# Tuning a nanobody against an immunoglobulin domain

A tyrosine on a loop, beside a short strand and a cluster of acidic side chains, marks this site on a mammalian immunoglobulin domain-containing protein. The binder was a nanobody, mutated in rounds that each began from the current lead. All structures and binding effects were computed from modelled interfaces, and none was measured.

Target: MVSAVLSLLCLGLCLGSEDEMKNEKLPKPHLRALPGSEIERHSNVTFQCQSEVQNATFMLGKLQDSGYKQEQNTVGQHAEFLLVDLDPEDAGQYFCAYRTMASHEWSEKSDHLQLTVTDNLDGGRGSPPAKK

Starting nanobody: QVQLAESGGGLVQAGGSLRLSCAASGRTDGLFYMGWFRQAPGKERDFVAGIRWSSGSTYYADSVKGRFTITRDNYKNTLYLQMDSLKPEDTAVYYCKGSYIDTREGVQNKVWGQGTLVTVSS

In silico complex, binder last:
Amino acid sequence: MVSAVLSLLCLGLCLGSEDEMKNEKLPKPHLRALPGSEIERHSNVTFQCQSEVQNATFMLGKLQDSGYKQEQNTVGQHAEFLLVDLDPEDAGQYFCAYRTMASHEWSEKSDHLQLTVTDNLDGGRGSPPAKK
Amino acid sequence: QVQLAESGGGLVQAGGSLRLSCAASGRTDGLFYMGWFRQAPGKERDFVAGIRWSSGSTYYADSVKGRFTITRDNYKNTLYLQMDSLKPEDTAVYYCKGSYIDTREGVQNKVWGQGTLVTVSS
């Protein structure tokens, strides 16, 4: 699947990253939200990030907010990130990634997961903005 | 734990100005968002302005754009709201809100201040 891509990467990442090329193929993880990705205001959501590899540490990120980053220090095959008492500004697209003991770089990002936070009251009032 | 303390509220004539402050203390290293909300009597708490703590990107409710300015001081972990051209409909209790990641637990949470009253008289 990635043989041709590996050849091109070798041209661009000569000598200085050969050890890192052993670990360059890190399959992207799977991100899901519990109980779901459409959450009522003031409820909680748990993001679960699952890798195909063992002995990984995980991060949760948010699109268009590079300052947002949650890291888990526990090594495993998955991580859980709890978000408490959600409001509309917590809405947005989330992703996760992992790294192993051998990798110095994060894996490819998971598919993005859109979190939607609903306001049970009329949306015509000046609701807090969704994450931009 | 993060604690928030608001100050700067008071009584002002229409057309006047006030500056609100919100000092964040405690474990503020995980703070990623702060904002101002307001609640008029008998109404729900409405968004006024917010700021992404790291980038400084700002967001405003339409009703305050051009009149209010949100700023921050990262060294003091203090949020400010400069309110100009005040109108009677701006009368409310103003609340400071902080969103933070508790890095020990890996949990995202939020905290509110106690509120500061702003009264704009005609």

Numbering is sequential along each chain rather than by an antibody scheme. Mutated residues belong to the nanobody, and their contact partners to the target.

## Round 1: R52H, Q108E, K110M

In CDR2, Arg52 formed a salt bridge with Asp65. In CDR3, Gln108 hydrogen-bonded to Tyr68 and Asp90 and paired its backbone with Leu82 and Val84, while Lys110 bridged to Asp87 and Asp90. Versus the starting design, this variant was predicted to be much the weaker binder. It had no reliable pose, perhaps because it shed positive charge and placed a carboxylate beside Asp90.

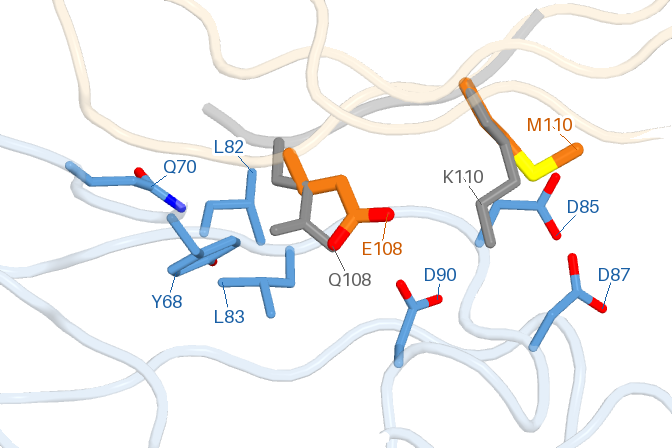
Q108E and K110M, laid onto the earlier pose near Tyr68, Asp87 and Asp90, with old side chains gray, new ones orange and target residues blue. Dashes in these pictures mark polar contacts in a single prediction; the text follows the consensus of the predictions, so the two can differ.

## Round 2: S54E, Q108M

Ser54 in CDR2 grazed Gly67, and Gln108 lay against Tyr68 and Leu83. The mutations seemed, in the model, to strongly disfavor complex formation. No dependable pose emerged. Methionine cannot reproduce glutamine's side-chain hydrogen bonds, though the added acid may also have mattered.

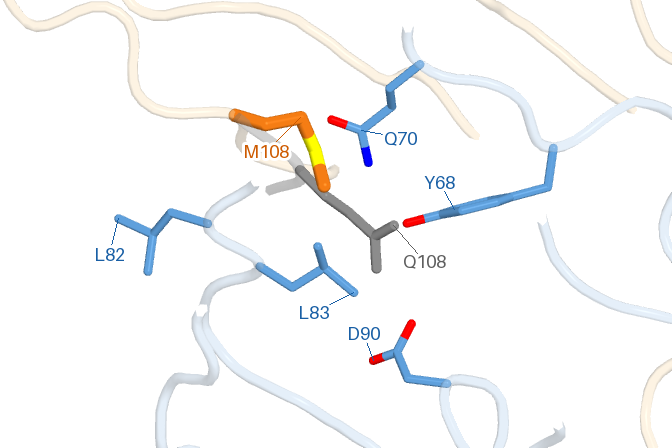
Q108M near the target's Tyr68, Leu83 and Asp90.

## Round 3: S54A, Q108E, N109L

Ser54 and Asn109 only brushed Gly67 and Val84, respectively, whereas Gln108 was closely engaged. With these mutations, the nanobody was expected to bind far less tightly. Its placement was uncertain, and suspicion again fell on putting glutamate next to Asp90.

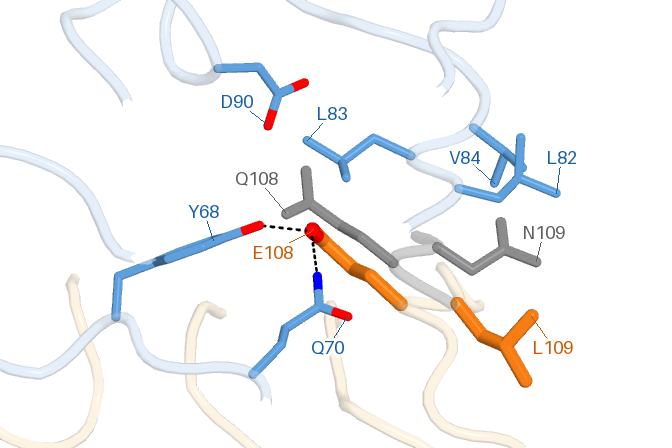
Q108E and N109L beside the target's Tyr68, Val84 and Asp90.

## Round 4: R52E, V107F

Arg52 paired with Asp65, and Val107 in CDR3 rested on Leu82. The variant was predicted to be a far weaker binder than the current lead. It found no convincing pose. Glutamate may have repelled Asp65, or phenylalanine may have crowded the strand.

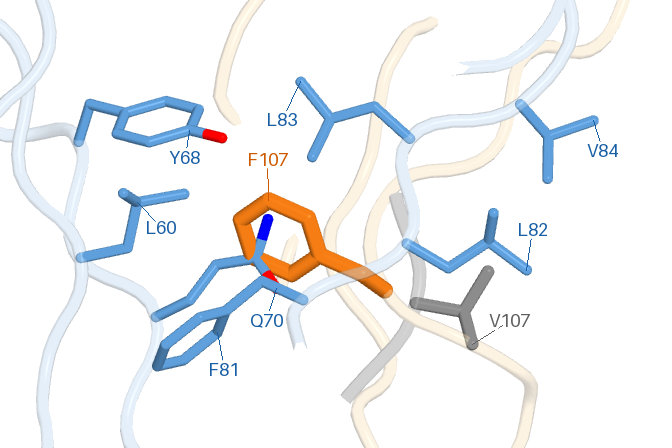
V107F, laid onto the earlier pose near the target's Phe81, Leu82 and Leu83.

## Round 5: Y33I, Y59D

Tyr33 in CDR1 lay against Glu89, and Tyr59 in CDR2 against Lys132 at the target's C-terminus. In the model, the pair seemed to disfavor complex formation. Ile33 scarcely reached Glu89, Asp59 had no lasting partner, and the nanobody's Glu44 lost its salt bridge to Arg125. The smaller side chains probably covered less surface.

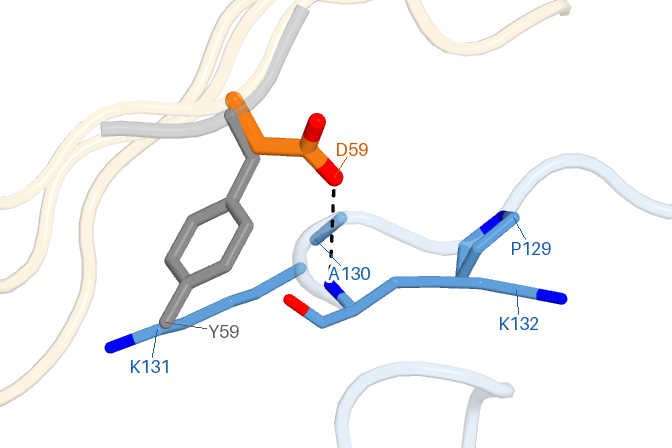
Y59D near the target's Pro129 to Lys132.

## Round 6: R52V, S54I, K97R

Arg52 bridged to Asp65, Ser54 skimmed Gly67, and Lys97 in CDR3 bridged to Asp87 and Glu89. With these mutations, binding was expected to be less tight. Arg97 kept lysine's bridges, but Val52 hardly met Asp65, Ile54 found no steady partner, and the nanobody's Glu44 again lost Arg125. Those losses may explain the decline.

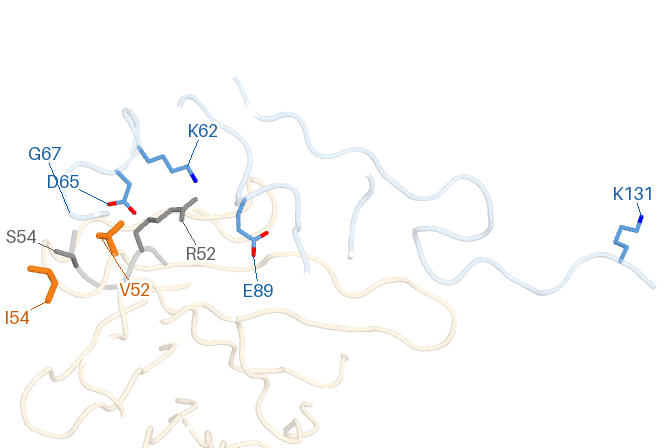
R52V and S54I near the target's Lys62, Asp65 and Gly67.

## Round 7: Y33S, R52S, Q108T

Tyr33 touched Glu89, Arg52 touched Asp65, and Gln108 reached both Tyr68 and Asp90. Versus the current lead, the variant was predicted to be much weaker. It could not be placed reliably, plausibly because a side chain had been shortened in every CDR at once.

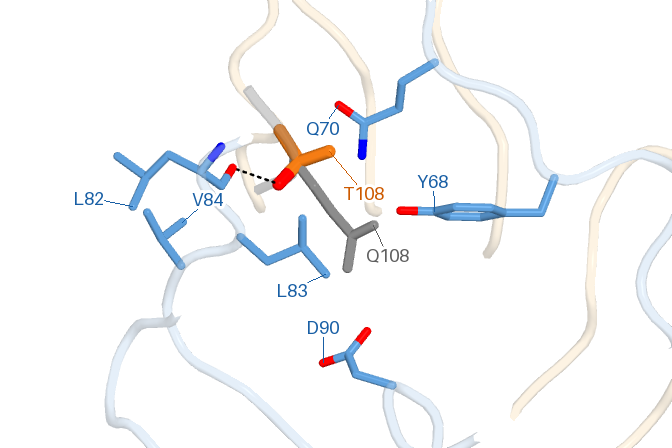
Q108T near the target's Tyr68, Leu83 and Asp90.

## Round 8: R52K, S99H, I101Y

Arg52 paired with Asp65. In CDR3, Ser99 grazed Glu89 and Ile101 sat against Tyr68 and Gln70. The mutations seemed to strongly disfavor the modelled complex. No trustworthy pose remained, and the new rings in CDR3 may have been too bulky.

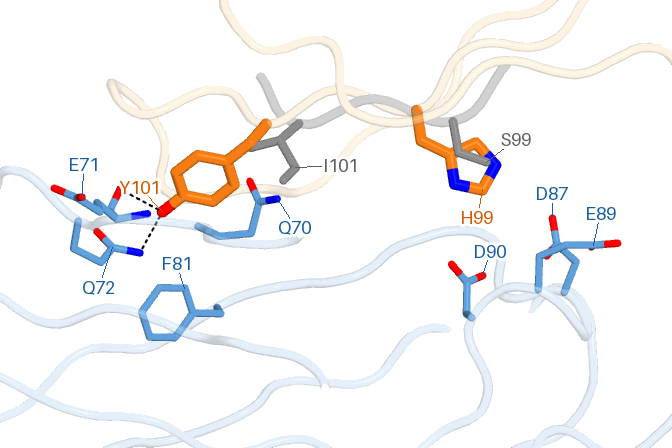
I101Y and S99H near the target's Gln70, Glu89 and Asp90.

## Round 9: K97Y, G106L, V107L

Lys97 bridged to Asp87 and Glu89, Gly106 in CDR3 skimmed Gln70, Gln72 and Leu82, and Val107 leaned on Leu82. The variant was expected to bind far less tightly. Its pose was unresolved, which could reflect either the lost charge or extra bulk along the strand.

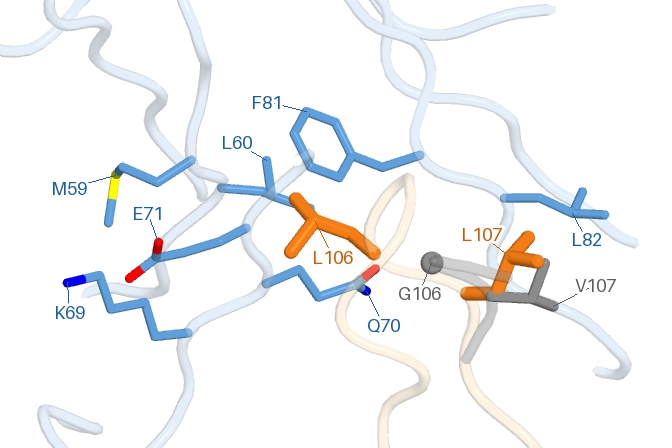
V107L and G106L, laid onto the earlier pose near the target's Gln70, Phe81 and Leu82.

## Round 10: F32R, Y33T, I101V

Phe32 in CDR1 and Ile101 both contacted Tyr68, while Tyr33 met Glu89. This variant was predicted to be a much weaker binder than the current lead. It lacked a credible pose, possibly because the nonpolar cover around Tyr68 had been thinned.

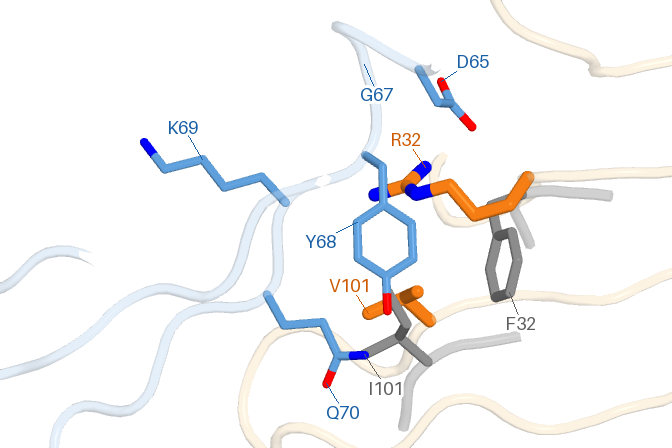
F32R and I101V around the target's Gly67, Tyr68 and Gln70.

## Round 11: Y33R, S54H

Tyr33 rested on Glu89 without balancing its charge, and Ser54 just reached Gly67. Relative to the current lead, the pair seemed to favor the modelled complex, and the variant became the new lead.

The pose shifted. Arg33 formed salt bridges with Glu89 and Asp90 despite the nearby target Lys62, and His54 settled against Gly67. The nanobody's Tyr59 gained a hydrogen bond to Glu89, while its Glu44 and Lys110 lost bridges to Arg125 and Asp90, respectively. Charge pairing probably helped, although neither mutation was tested alone.

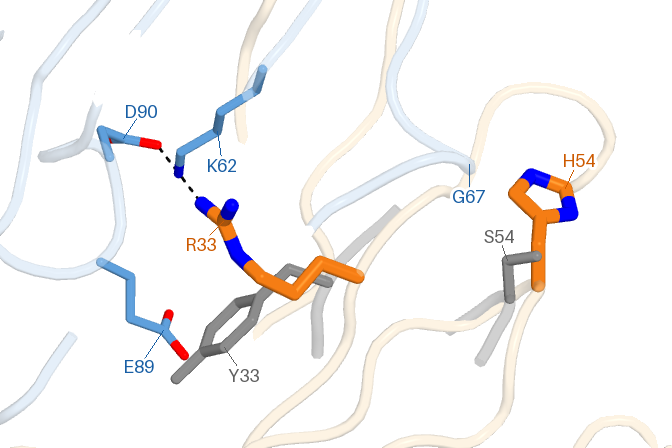
Y33R and S54H with the target's Lys62, Gly67, Glu89 and Asp90.

## Round 12: F32L, R52L, G106I

Phe32 lay on Tyr68, Arg52 bridged to Asp65, and Gly106 passed lightly by Gln70, Gln72 and Leu82. With these mutations, the nanobody was expected to bind far less tightly. Leu32 still touched Tyr68, Leu52 touched Asp65 without a bridge, Ile106 met Gln72, and the nanobody's Lys110 regained Asp90. These contacts did not explain so large a drop.

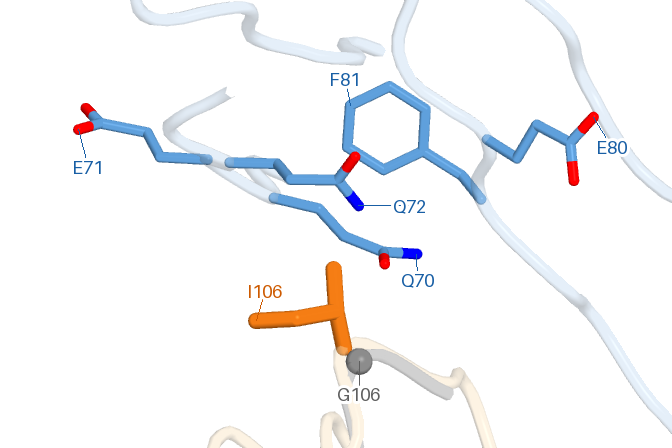
G106I near the target's Gln70, Gln72 and Phe81.

## Round 13: H54I, N109D

His54 rested on Gly67, and Asn109 now rested on Val84. The variant was predicted to be about as good a binder as the current lead, which was retained. Both replacements kept those contacts, suggesting some tolerance at these positions.

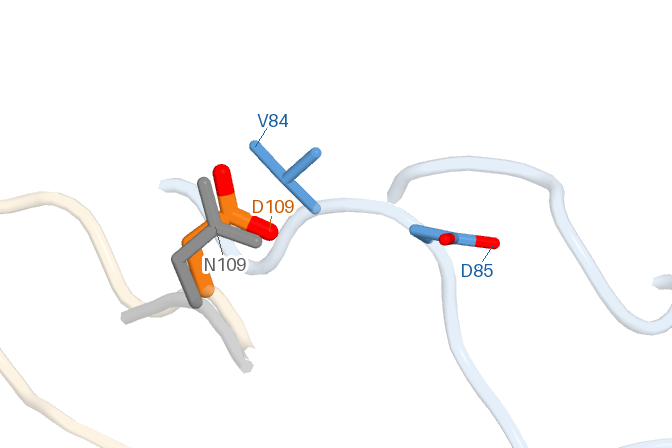
N109D beside the target's Val84 and Asp85.

## Round 14: F32W, I101L, G106D

Phe32 contacted Tyr68, Ile101 contacted Gln70, and Gly106 skirted Gln70, Gln72 and Leu82. The mutations seemed to strongly disfavor the modelled complex, leaving no reliable pose. Even conservative swaps may spoil a close fit, but replacing glycine with an acid could equally have been responsible.

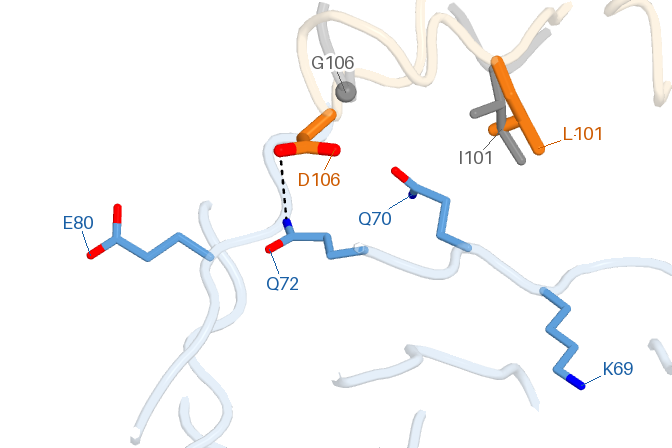
G106D and I101L near the target's Gln70, Gln72 and Glu80.

## Round 15: G106Q, V107S, Q108F

Gly106 and Val107 ran alongside Leu82, and Gln108 hydrogen-bonded to Tyr68 and Asp90. The variant was expected to bind less tightly.

In a shifted pose, Gln106 hydrogen-bonded to Gln72 and Ser107 stayed on Leu82. Phe108 kept the backbone pairing and nestled among Leu60, Tyr68, Gln70 and Leu83, but lost glutamine's side-chain hydrogen bonds. The nanobody's Arg33 gave up Asp90 as its Lys110 regained it. The added packing apparently did not repay the losses.

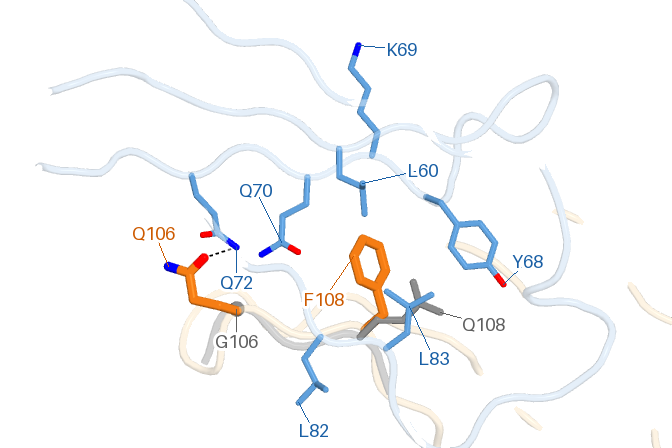
Q108F and G106Q among the target's Leu60, Tyr68, Gln72 and Leu83.

## Round 16: R52K, T103N, N109D

Arg52 bridged to Asp65, Thr103 in CDR3 had no consistent partner, and Asn109 lay on Val84. Versus the current lead, this variant was predicted to be the stronger binder, and all three mutations were carried forward.

Lys52 traded the bridge for a hydrogen bond to the Gln64 backbone, and Asn103 bonded to the Glu71 backbone. Asp109 stayed on Val84, and the nanobody's Ile101 regained Tyr68. Since N109D had accompanied little change in round 13, the new backbone contacts were the likelier cause.

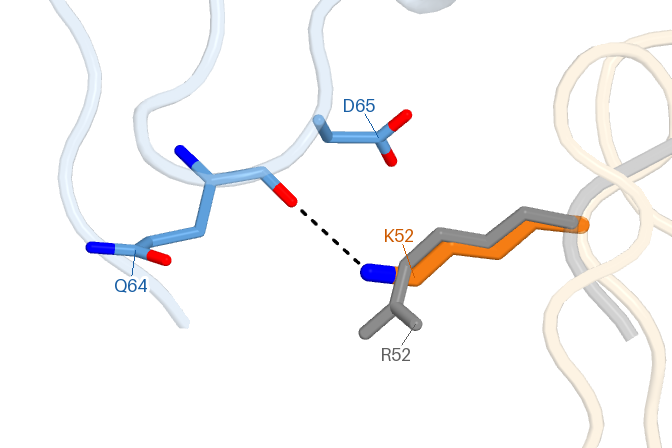
R52K beside the target's Gln64 and Asp65.

## Round 17: K52N, W53I, K110N

Lys52 touched Gln64 and Asp65, Trp53 in CDR2 had no stable contact, and Lys110 bridged to Asp85 and Asp87. The mutations seemed to favor the modelled complex, and this variant became the lead.

Asn52 only brushed Asp65, Ile53 remained unengaged, and Asn110 kept just the hydrogen bond to the Asp85 backbone. The nanobody's framework Phe37 newly met Asp87 and Glu89. That may have helped, but the contacts did not clearly explain a gain made while losing salt bridges.

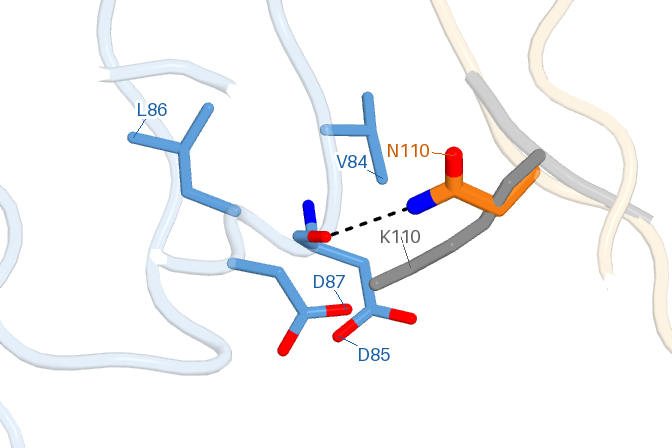
K110N beside the target's Val84, Asp85 and Asp87.

## Round 18: R33K, N103I

Arg33 bridged to Glu89 and Asp90, and Asn103 hydrogen-bonded to the Glu71 backbone. With these mutations, binding was expected to be far less tight, so the lead stood.

The pose moved, Lys33 scarcely reached either acid, and Ile103 lost contact. The nanobody's Tyr59 and Ile101 also left Glu89 and Tyr68, respectively. Arginine's broad guanidinium group may span the acids better than lysine's amine, though the loss of Asn103 clouded that comparison.

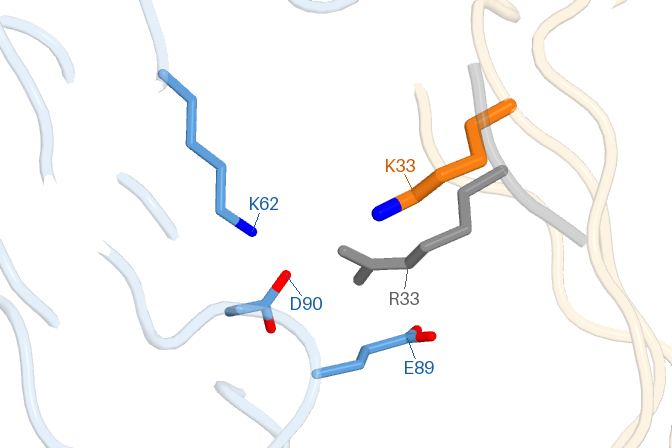
R33K near the target's Lys62, Glu89 and Asp90.

## The final design

The best design came from round 17 and was predicted to bind far better than the start, with a confidently modelled interface. It carried Y33R, R52N, W53I, S54H, T103N, N109D and K110N.

Final nanobody: QVQLAESGGGLVQAGGSLRLSCAASGRTDGLFRMGWFRQAPGKERDFVAGINIHSGSTYYADSVKGRFTITRDNYKNTLYLQMDSLKPEDTAVYYCKGSYIDNREGVQDNVWGQGTLVTVSS

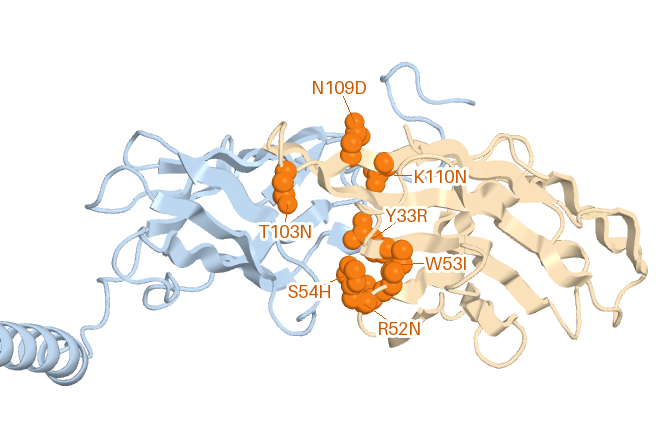
The final complex, with the target pale blue, the nanobody pale orange and side chains that differ from the start as orange spheres.

## What the target wants

The predictions favor a CDR3 that pairs its backbone with the target's Leu82 and Val84, with Gln108 hydrogen-bonding to Tyr68 and Asp90. They favor nonpolar Phe32 and Ile101 against the target's Tyr68, and compact Gly106 and Val107 along the strand. Every variant that altered one of these five nanobody residues fared worse, though always with other mutations present.

At the target's Asp87, Glu89 and Asp90, the predictions favor well-placed positive charge from the nanobody's Arg33 and Lys97, supported by Tyr59 and Phe37. At nanobody positions 103 and 110, asparagine suits the target's exposed backbone. Positions 54 and 109 appear tolerant, and neither 52 nor 110 needs a salt bridge. The changes to avoid are an acid at 108, extra bulk at 106 or 107, and shorter side chains at 33.